# A minibinder against a Massilia PAAR domain protein

The target is a PAAR domain-containing protein from an unclassified Massilia, and the sequence used here may be just one domain of it. Its binding site includes two short strands, with loop residues around them.

Target sequence: MPDRFYMTLGATTTAGGEVTSASSLTAIDGAAIALEGDTVSCPRCLSDGVIAPDGPRLDVAHEGRQYALDGDLCLCKCNPPPRLVAVQTRSGQRVEA

Starting binder, 80 residues: QLFEVDIPDTGLRARLIELEDGKYEIQILDKKTGNEVSFMNLEEDELVDIDEIKEQLEKENRLEIRDKNGNSLTMVFEKQ

Backbone model:
Amino acid sequence: MPDRFYMTLGATTTAGGEVTSASSLTAIDGAAIALEGDTVSCPRCLSDGVIAPDGPRLDVAHEGRQYALDGDLCLCKCNPPPRLVAVQTRSGQRVEA
Amino acid sequence: QLFEVDIPDTGLRARLIELEDGKYEIQILDKKTGNEVSFMNLEEDELVDIDEIKEQLEKENRLEIRDKNGNSLTMVFEKQ
């Protein structure tokens, strides 16, 4: 079963961007887990993006917002959107493809 | 399985298990379905006091674990 790891504050994108907000109440090694709609910088297109869920996930949310996972999209001006890259492998969801 | 407890007012249960090779994992389960909704792996040096971890989950709706270097894993479980 594939593991999808949680995205945390300060983690990167495939375009060299960085997660700049993380609105959940959970932290891993001092970095809070980001949610759908949290912000991401993008040096490639020089715009700020927002996290959008993409791919399989378990049905859990914080105040109606899904937890951001490795491989989710950064919806900035880039086309195609960059993908988020988790920096930790301690915690996540065991998703079925 | 070392323990399994309800996390009060959250609709969640927490289960601590020992994986192969002396590694530990905390699983968060949806109480109604029994399905896992999250996992976290613990390092051996982070599991200092099983009874304390259990008490944090079942009485304080939280988990705080520190390793030998002072790094921490924290979770707060949102009441429903």
């Amino acid at each position: 079963m594939p593991d999808r790891f949680y995205m945390t504050l300060g983690a990167t994108t495939t375009a060299g961007g960085e997660v700049t907000s993380a609105s959940s109440l959970t932290a891993i090694d001092g970095a809070a887990i980001a949610l759908e709609g949290d912000t991401v910088s993008c040096p490639r297109c020089l715009s700020d993006g927002v996290i959008a869920p993409d791919g399989p996930r378990l049905d859990v949310a914080h105040e109606g917002r899904q937890y951001a996972l490795d491989g989710d999209l950064c919806l900035c001006k880039c086309n195609p959107p960059p993908r988020l890259v988790a920096v930790q492998t301690r915690s996540g969801q065991r998703v079925e493809a | 399985q070392l323990f399994e407890v309800d996390i009060p007012d959250t609709g969640l249960r927490a289960r601590l298990i020992e994986l192969e090779d002396g590694k530990y994992e905390i699983q968060i389960l949806d109480k109604k379905t029994g399905n896992e909704v999250s996992f976290m792996n613990l390092e051996e040096d982070e599991l200092v006091d099983i009874d304390e971890i259990k008490e944090q989950l079942e009485k304080e709706n939280r988990l705080e674990i520190r390793d030998k270097n002072g790094n921490s894993l924290t979770m707060v479980f949102e009441k429903q």

In the starting model, binder strand 4 (residues 37 to 42) pairs with the target's R90 to G92, while binder strand 6 (residues 72 to 76) runs along the target's L25 to D29. The binder's E25 and E36 form salt bridges with target R94, and its E46 forms one with target R90.

All structures here are models, and computation, not experiment, decides whether an edit strengthens binding, weakens it or leaves it alone. Each mutant is made from and compared with the parent sequence, meaning the best design so far. Edited positions always belong to the binder.

## The paired strands

The first mutant, V37A/F39I, is a far poorer predicted binder. In the parent sequence, V37 grazes the target's Y6, L58, V60 and Q93, and F39 lies against its D3, F5 and S91 to R94. The mutant cannot be placed reliably on the target. A branched isoleucine probably covers that broad patch less well than a flat ring, though the smaller side chain at 37 may also matter.

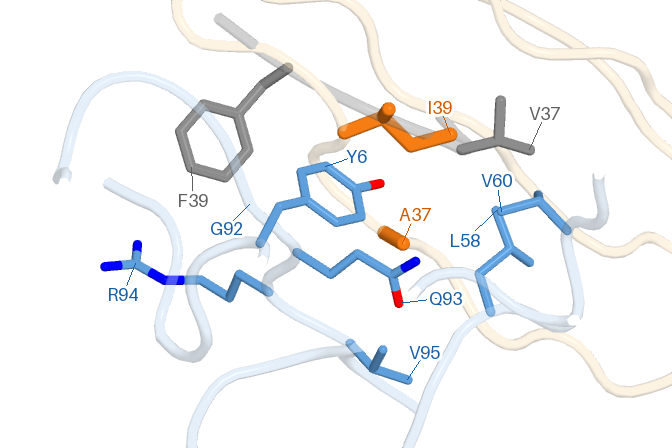
F39I and V37A near target Y6, L58, V60 and G92 to V95, with old side chains gray, new ones orange and target residues blue. Only one of the repeated predictions is pictured each time, with dashes for its possible hydrogen bonds; the text follows the consensus of the predictions, so the two can differ.

V37H/M40S/T74F is predicted to bind worse. The binder settles in a different pose. F74 leaves the backbone hydrogen bond that T74 makes with target A27 and takes over much of F39's patch, including F5 and G92. H37 moves to target L25 and H62, and S40 gives up target S91 to pair with A61. The new aromatic ring may be competing for the same surface.

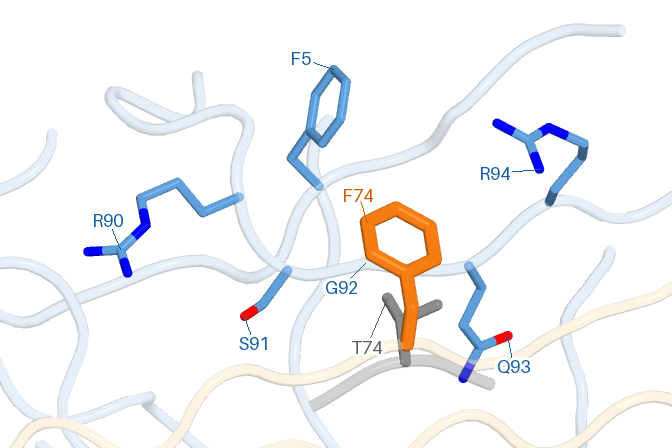
T74F near target F5 and R90 to R94, with the old binder laid onto the new pose.

E43M/S72A/M75L also gives a poorer predicted binder. Again the pose changes: position 72 pairs with target R94 instead of D29, position 75 moves from target T26 to Y6, and position 43 loses its light touch on target R90. These contacts describe the rearrangement without revealing which edit causes it.

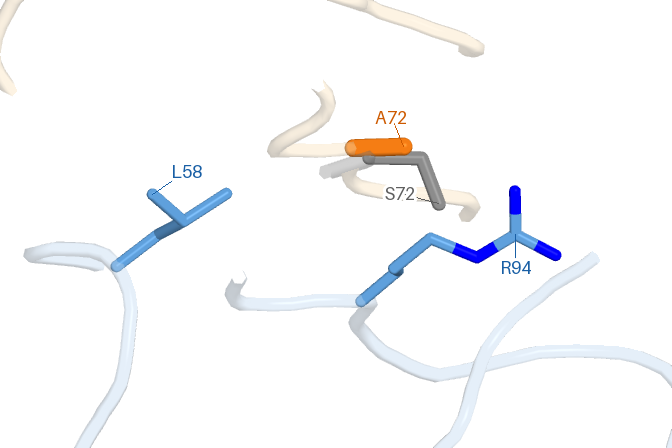
S72A near target L58 and R94, with the old binder laid onto the new pose.

## Around target I28, R90 and S91

L47V/L73I is predicted to bind better, and becomes the parent sequence. Loop position 47 has no lasting target contact before or after. On strand 6, L73 rests on target I28, whereas I73 rests on R90, which the binder's M40 now reaches too. Arginine's long hydrocarbon stem can accept nonpolar partners, and branched residues suit strands, but neither edit is tested alone.

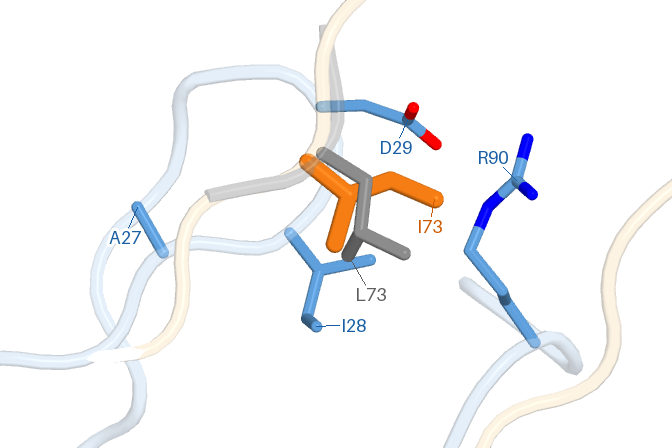
L73I beside target A27, I28, D29 and R90.

With V37Y/S38W/L42E, predicted binding is much worse. Beforehand, V37 sits against target V60, S38 hydrogen-bonds to target Y6, and L42 brushes target R90. Afterward, no dependable arrangement emerges. Two large rings may crowd strand 4, and a charge in place of leucine could unsettle it further.

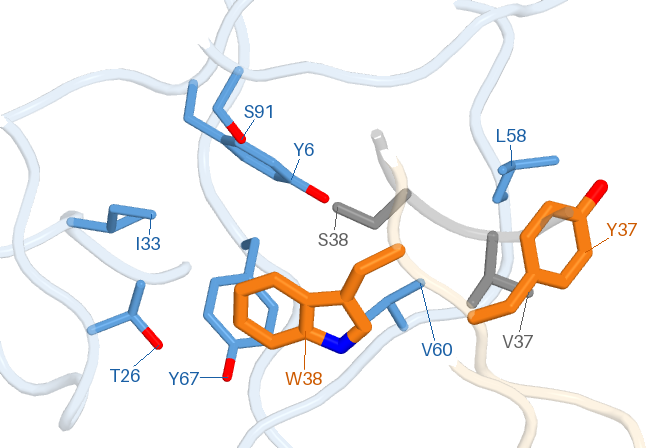
S38W and V37Y among target residues including Y6, L58, V60 and Y67.

M40F/E43D makes a better predicted binder, and both edits are carried forward. M40 contacts target R90 and S91, while F40 spans T26 and S91, touching both target strands. Loop residue D43 only skims target R90. The binder's V37 and N41 also gain packing against target L58 and R90, respectively. A rigid ring bridging the strands is a plausible explanation, although D43 may contribute.

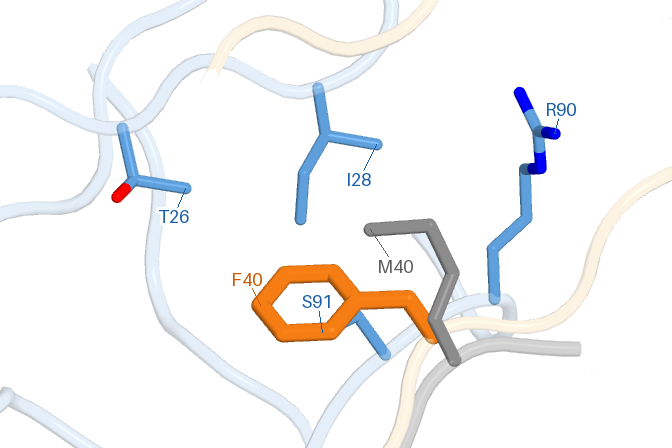
M40F among target T26, I28, R90 and S91.

E64F/T74D leaves predicted binding about the same, so the parent sequence stays. Position 64, on strand 5, makes no regular target contact with either side chain. D74 keeps the hydrogen bond to target A27, which joins backbone to backbone and so need not depend on threonine.

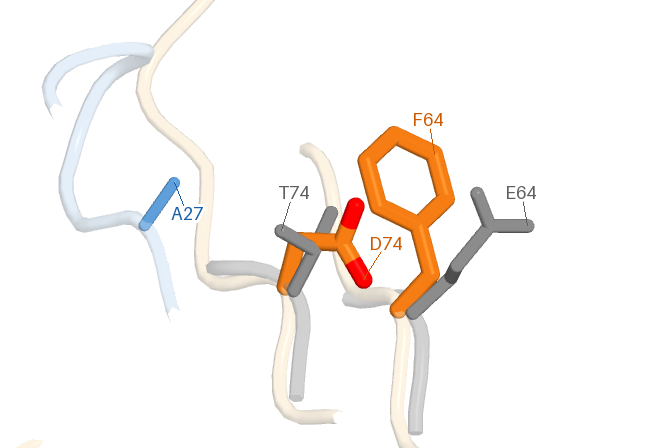
T74D and E64F, with target A27.

## Positions 37, 72 and 73

The single edit V37L is predicted to bind better and enters the parent sequence. V37 packs against target L58 and V60, while L37 makes lighter contacts spread across Y6, L58, D59, V60 and Q93, so local packing does not readily explain the gain. Elsewhere, binder S38 settles against target Y6, S72 adds a hydrogen bond to target D29, and E78 shifts from target E63 to L25. The longer side chain may subtly reseat the binder.

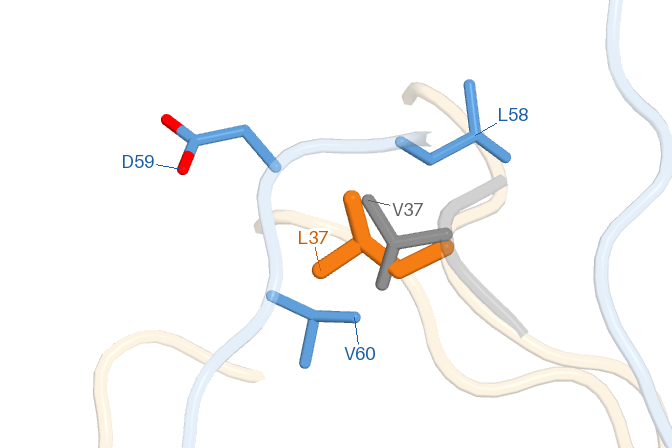
V37L beside target L58, D59 and V60.

I73Q is a poorer predicted binder. Glutamine contacts target I28 in place of R90, and the bonding along strand 6 shifts: binder V76 loses its pairing with target L25 and bonds to T26, while S72 trades its extra bond to target D29 for one to G30. A polar amide probably suits the nonpolar surfaces here less well than isoleucine does.

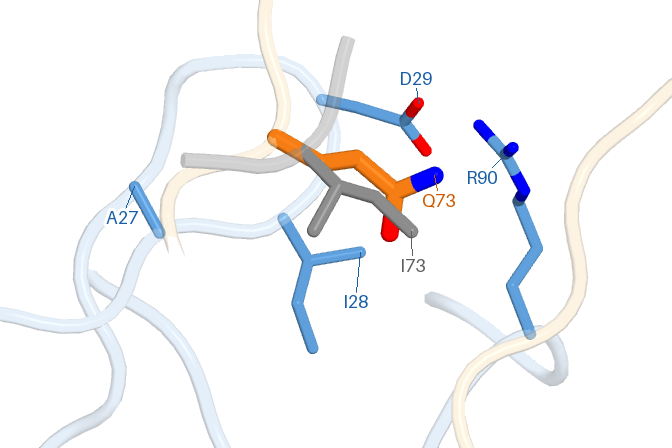
I73Q beside target A27, I28, D29 and R90.

Predicted binding is worse for L37V/R66P. Valine again packs against target L58 and V60, but the gains at binder S72 and E78 that came with leucine disappear. Binder D43 gains a salt bridge with target R90, while binder D67 comes close to the like-charged target D29. Position 66 stays off the interface, although proline could distort strand 5. The result agrees with the earlier preference for L37.

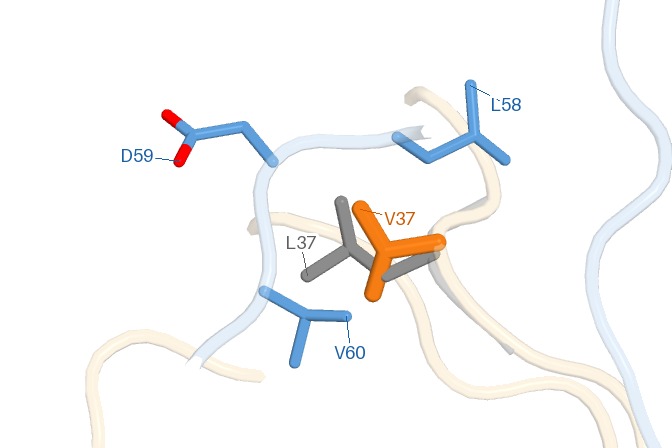
L37V beside target L58, D59 and V60.

S72A, now on its own, is predicted to bind about as well as the parent sequence and is not kept. Alanine preserves the backbone pairing with target D29 and loses only the additional hydrogen bond. The serine hydroxyl therefore seems dispensable, which hints that the earlier E43M/S72A/M75L result owes more to the other two edits.

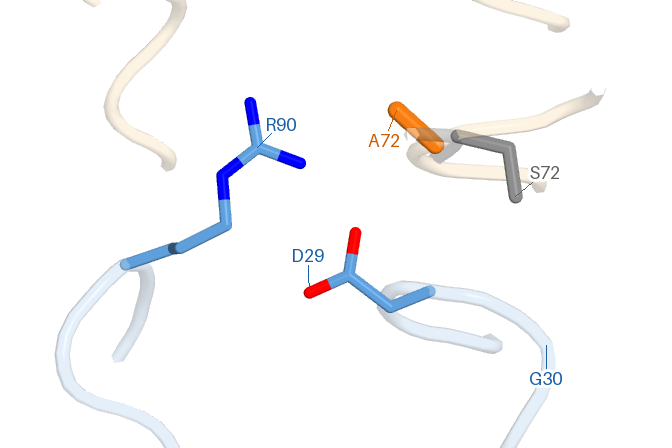
S72A near target D29, G30 and R90.

## Strand 4 and the surrounding positions

L37V/N41L is predicted to bind far worse. Both positions keep their contacts: 37 lightly touches the patch around target V60, and 41 holds target R90 through backbone bonds and packing. The losses lie on the other side of the interface, where binder V76 no longer pairs with target L25, E78 leaves L25, and S72 drops its extra bond to target D29. Losing L37 probably contributes, but the contacts do not account for so large a drop.

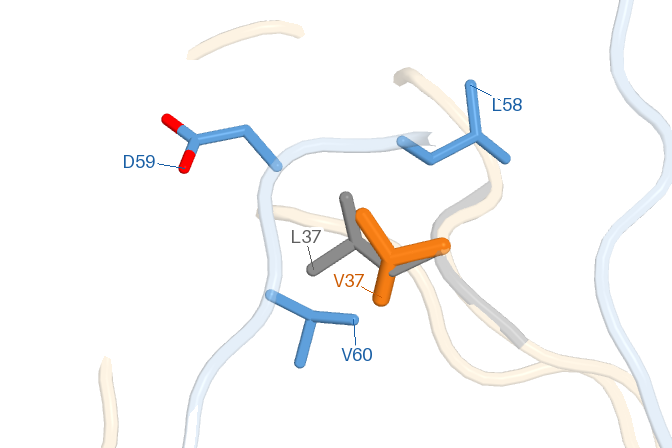
L37V next to target L58, D59 and V60.

N41T/M75F is likewise a much poorer predicted binder. T41 retains the hold on target R90 and even adds a hydrogen bond to its backbone. M75 grazes target L25 and T26, and F75 only T26. Meanwhile binder F40 loses target T26, and V76 loses its pairing with target L25. A bulky ring at 75 may disturb this region, though threonine cannot be cleared of blame.

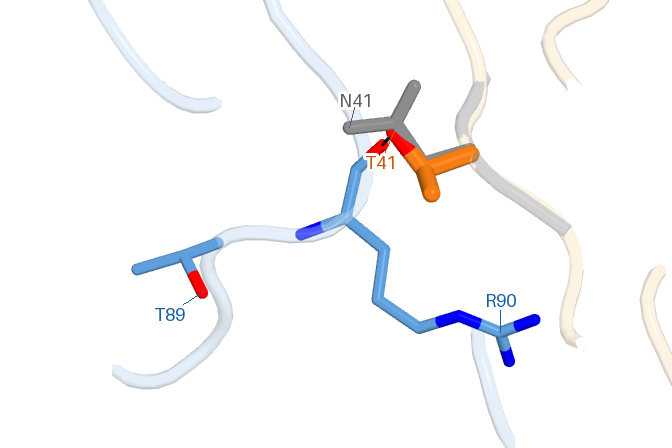
N41T beside target T89 and R90.

For F39R/M75Q, predicted binding is again far worse. In the parent sequence, F39 covers target D3, F5 and R90 to R94, and M75 lightly touches target L25 and T26. The mutant yields no trustworthy complex. Arginine removes the aromatic ring and brings positive charge near two target arginines, a likely liability, although the glutamine's share is unknown.

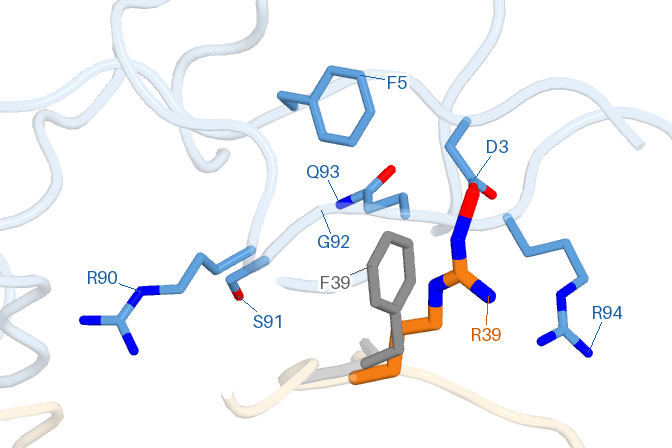
F39R among target D3, F5 and R90 to R94.

E52K makes no appreciable difference to predicted binding and is left out. Position 52 lies in the binder's helix, and neither side chain stays in contact with the target, which probably explains why reversing its charge matters so little.

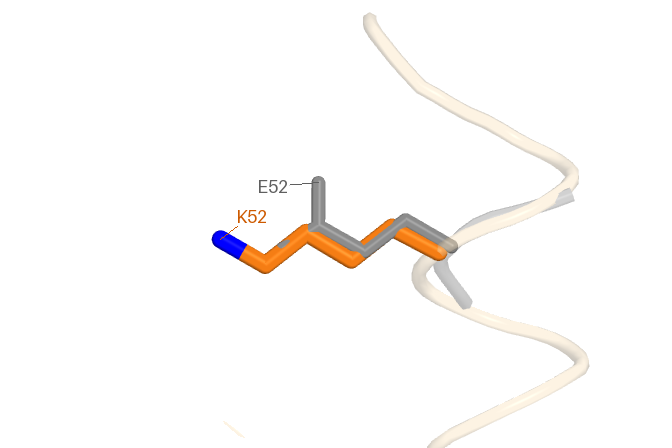
E52K, with no target residue close enough to be drawn.

## Around target R90, R94 and T26

E36I/N41Q is a far poorer predicted binder. Loop residue E36 forms a salt bridge with target R94, whereas I36 merely brushes target L58. Q41 keeps all of asparagine's contacts with target R90, and binder S72 loses its extra bond to target D29. The missing charge pair is the most evident suspect, though the edits are not separated.

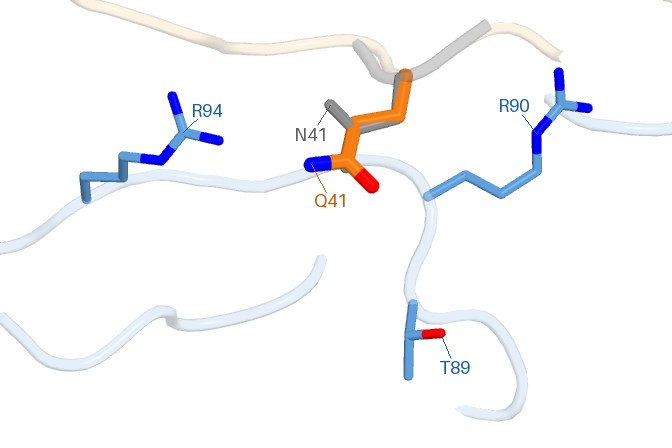
N41Q near target T89, R90 and R94.

N41L/M75A/E78P is predicted to bind better and becomes the parent sequence. L41 keeps the backbone bonds and packing with target R90. A75 sits snugly against target T26, which methionine only grazes. In the loop, P78 retains contact with target L25 while removing a negative charge near target E63. Binder F40 and I73 both gain contact with target I28, suggesting that a small residue at 75 allows a closer fit. No edit can take sole credit, but leucine at 41 is evidently acceptable in this setting, despite the L37V/N41L result.

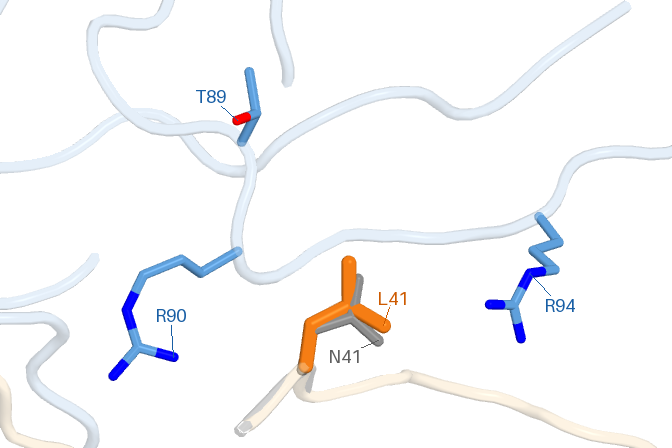
N41L near target T89, R90 and R94.

L37R/E46K/A75L is predicted to bind much worse. In the parent sequence, L37 rests on target V60, E46 forms a salt bridge with target R90, and A75 fits against target T26. The mutant has no reliable modelled position. Each edit could plausibly hurt, by placing charge against a nonpolar patch, turning attraction into repulsion, or adding bulk in a close space.

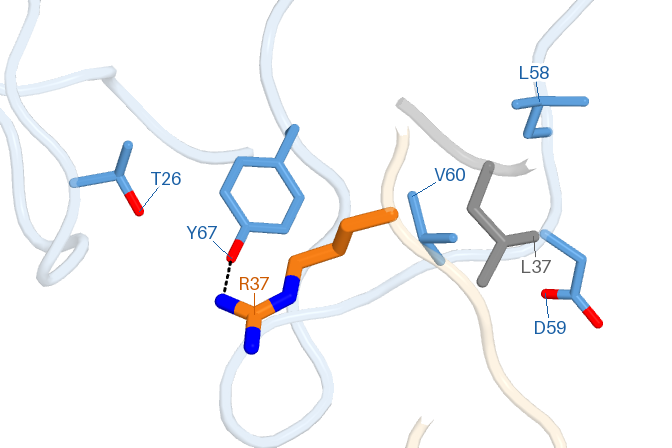
L37R among target T26, L58, D59, V60 and Y67.

## What the target wants

The best design overall is the N41L/M75A/E78P mutant, which also carries V37L, M40F, E43D, L47V and L73I. It is a far better predicted binder than the start, and its interface is modelled with confidence.

Final binder: QLFEVDIPDTGLRARLIELEDGKYEIQILDKKTGNELSFFLLDEDEVVDIDEIKEQLEKENRLEIRDKNGNSITAVFPKQ

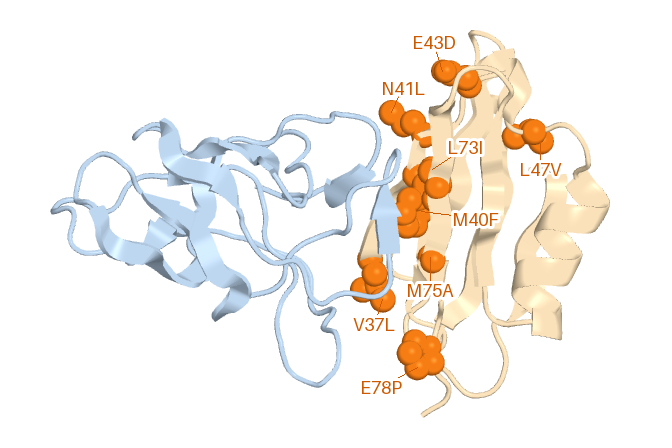
The whole final complex, with the target pale blue, the binder pale orange and side chains that differ from the start shown as orange spheres.

The predictions favor a binder that pairs backbones along two stretches of the target: F39 and L41 with target G92 and R90, and S72, T74 and V76 with target D29, A27 and L25. Some of these positions tolerate other side chains, such as alanine at 72 and aspartate at 74.

Around this framework, the predictions favor mostly nonpolar packing. Phenylalanine at 39 covers the target's F5 and G92 patch, and another at 40 bridges target T26, I28 and S91. Leucine suits 37, beside target V60, and isoleucine suits 73, against target I28 and R90. Alanine at 75 and proline at 78 fit beside target T26 and L25. The acidic E25, E36 and E46 meet target R94 and R90, and small, polar S38 bonds to target Y6. Only the preferences at 37 and 73 rest on single edits, so the others are less certain.

The predictions argue against glutamine at 73 and, more tentatively, against replacing F39, removing the acids at 36 and 46, adding positive charge near the target's arginines, or placing large rings at 37, 38, 74 or 75.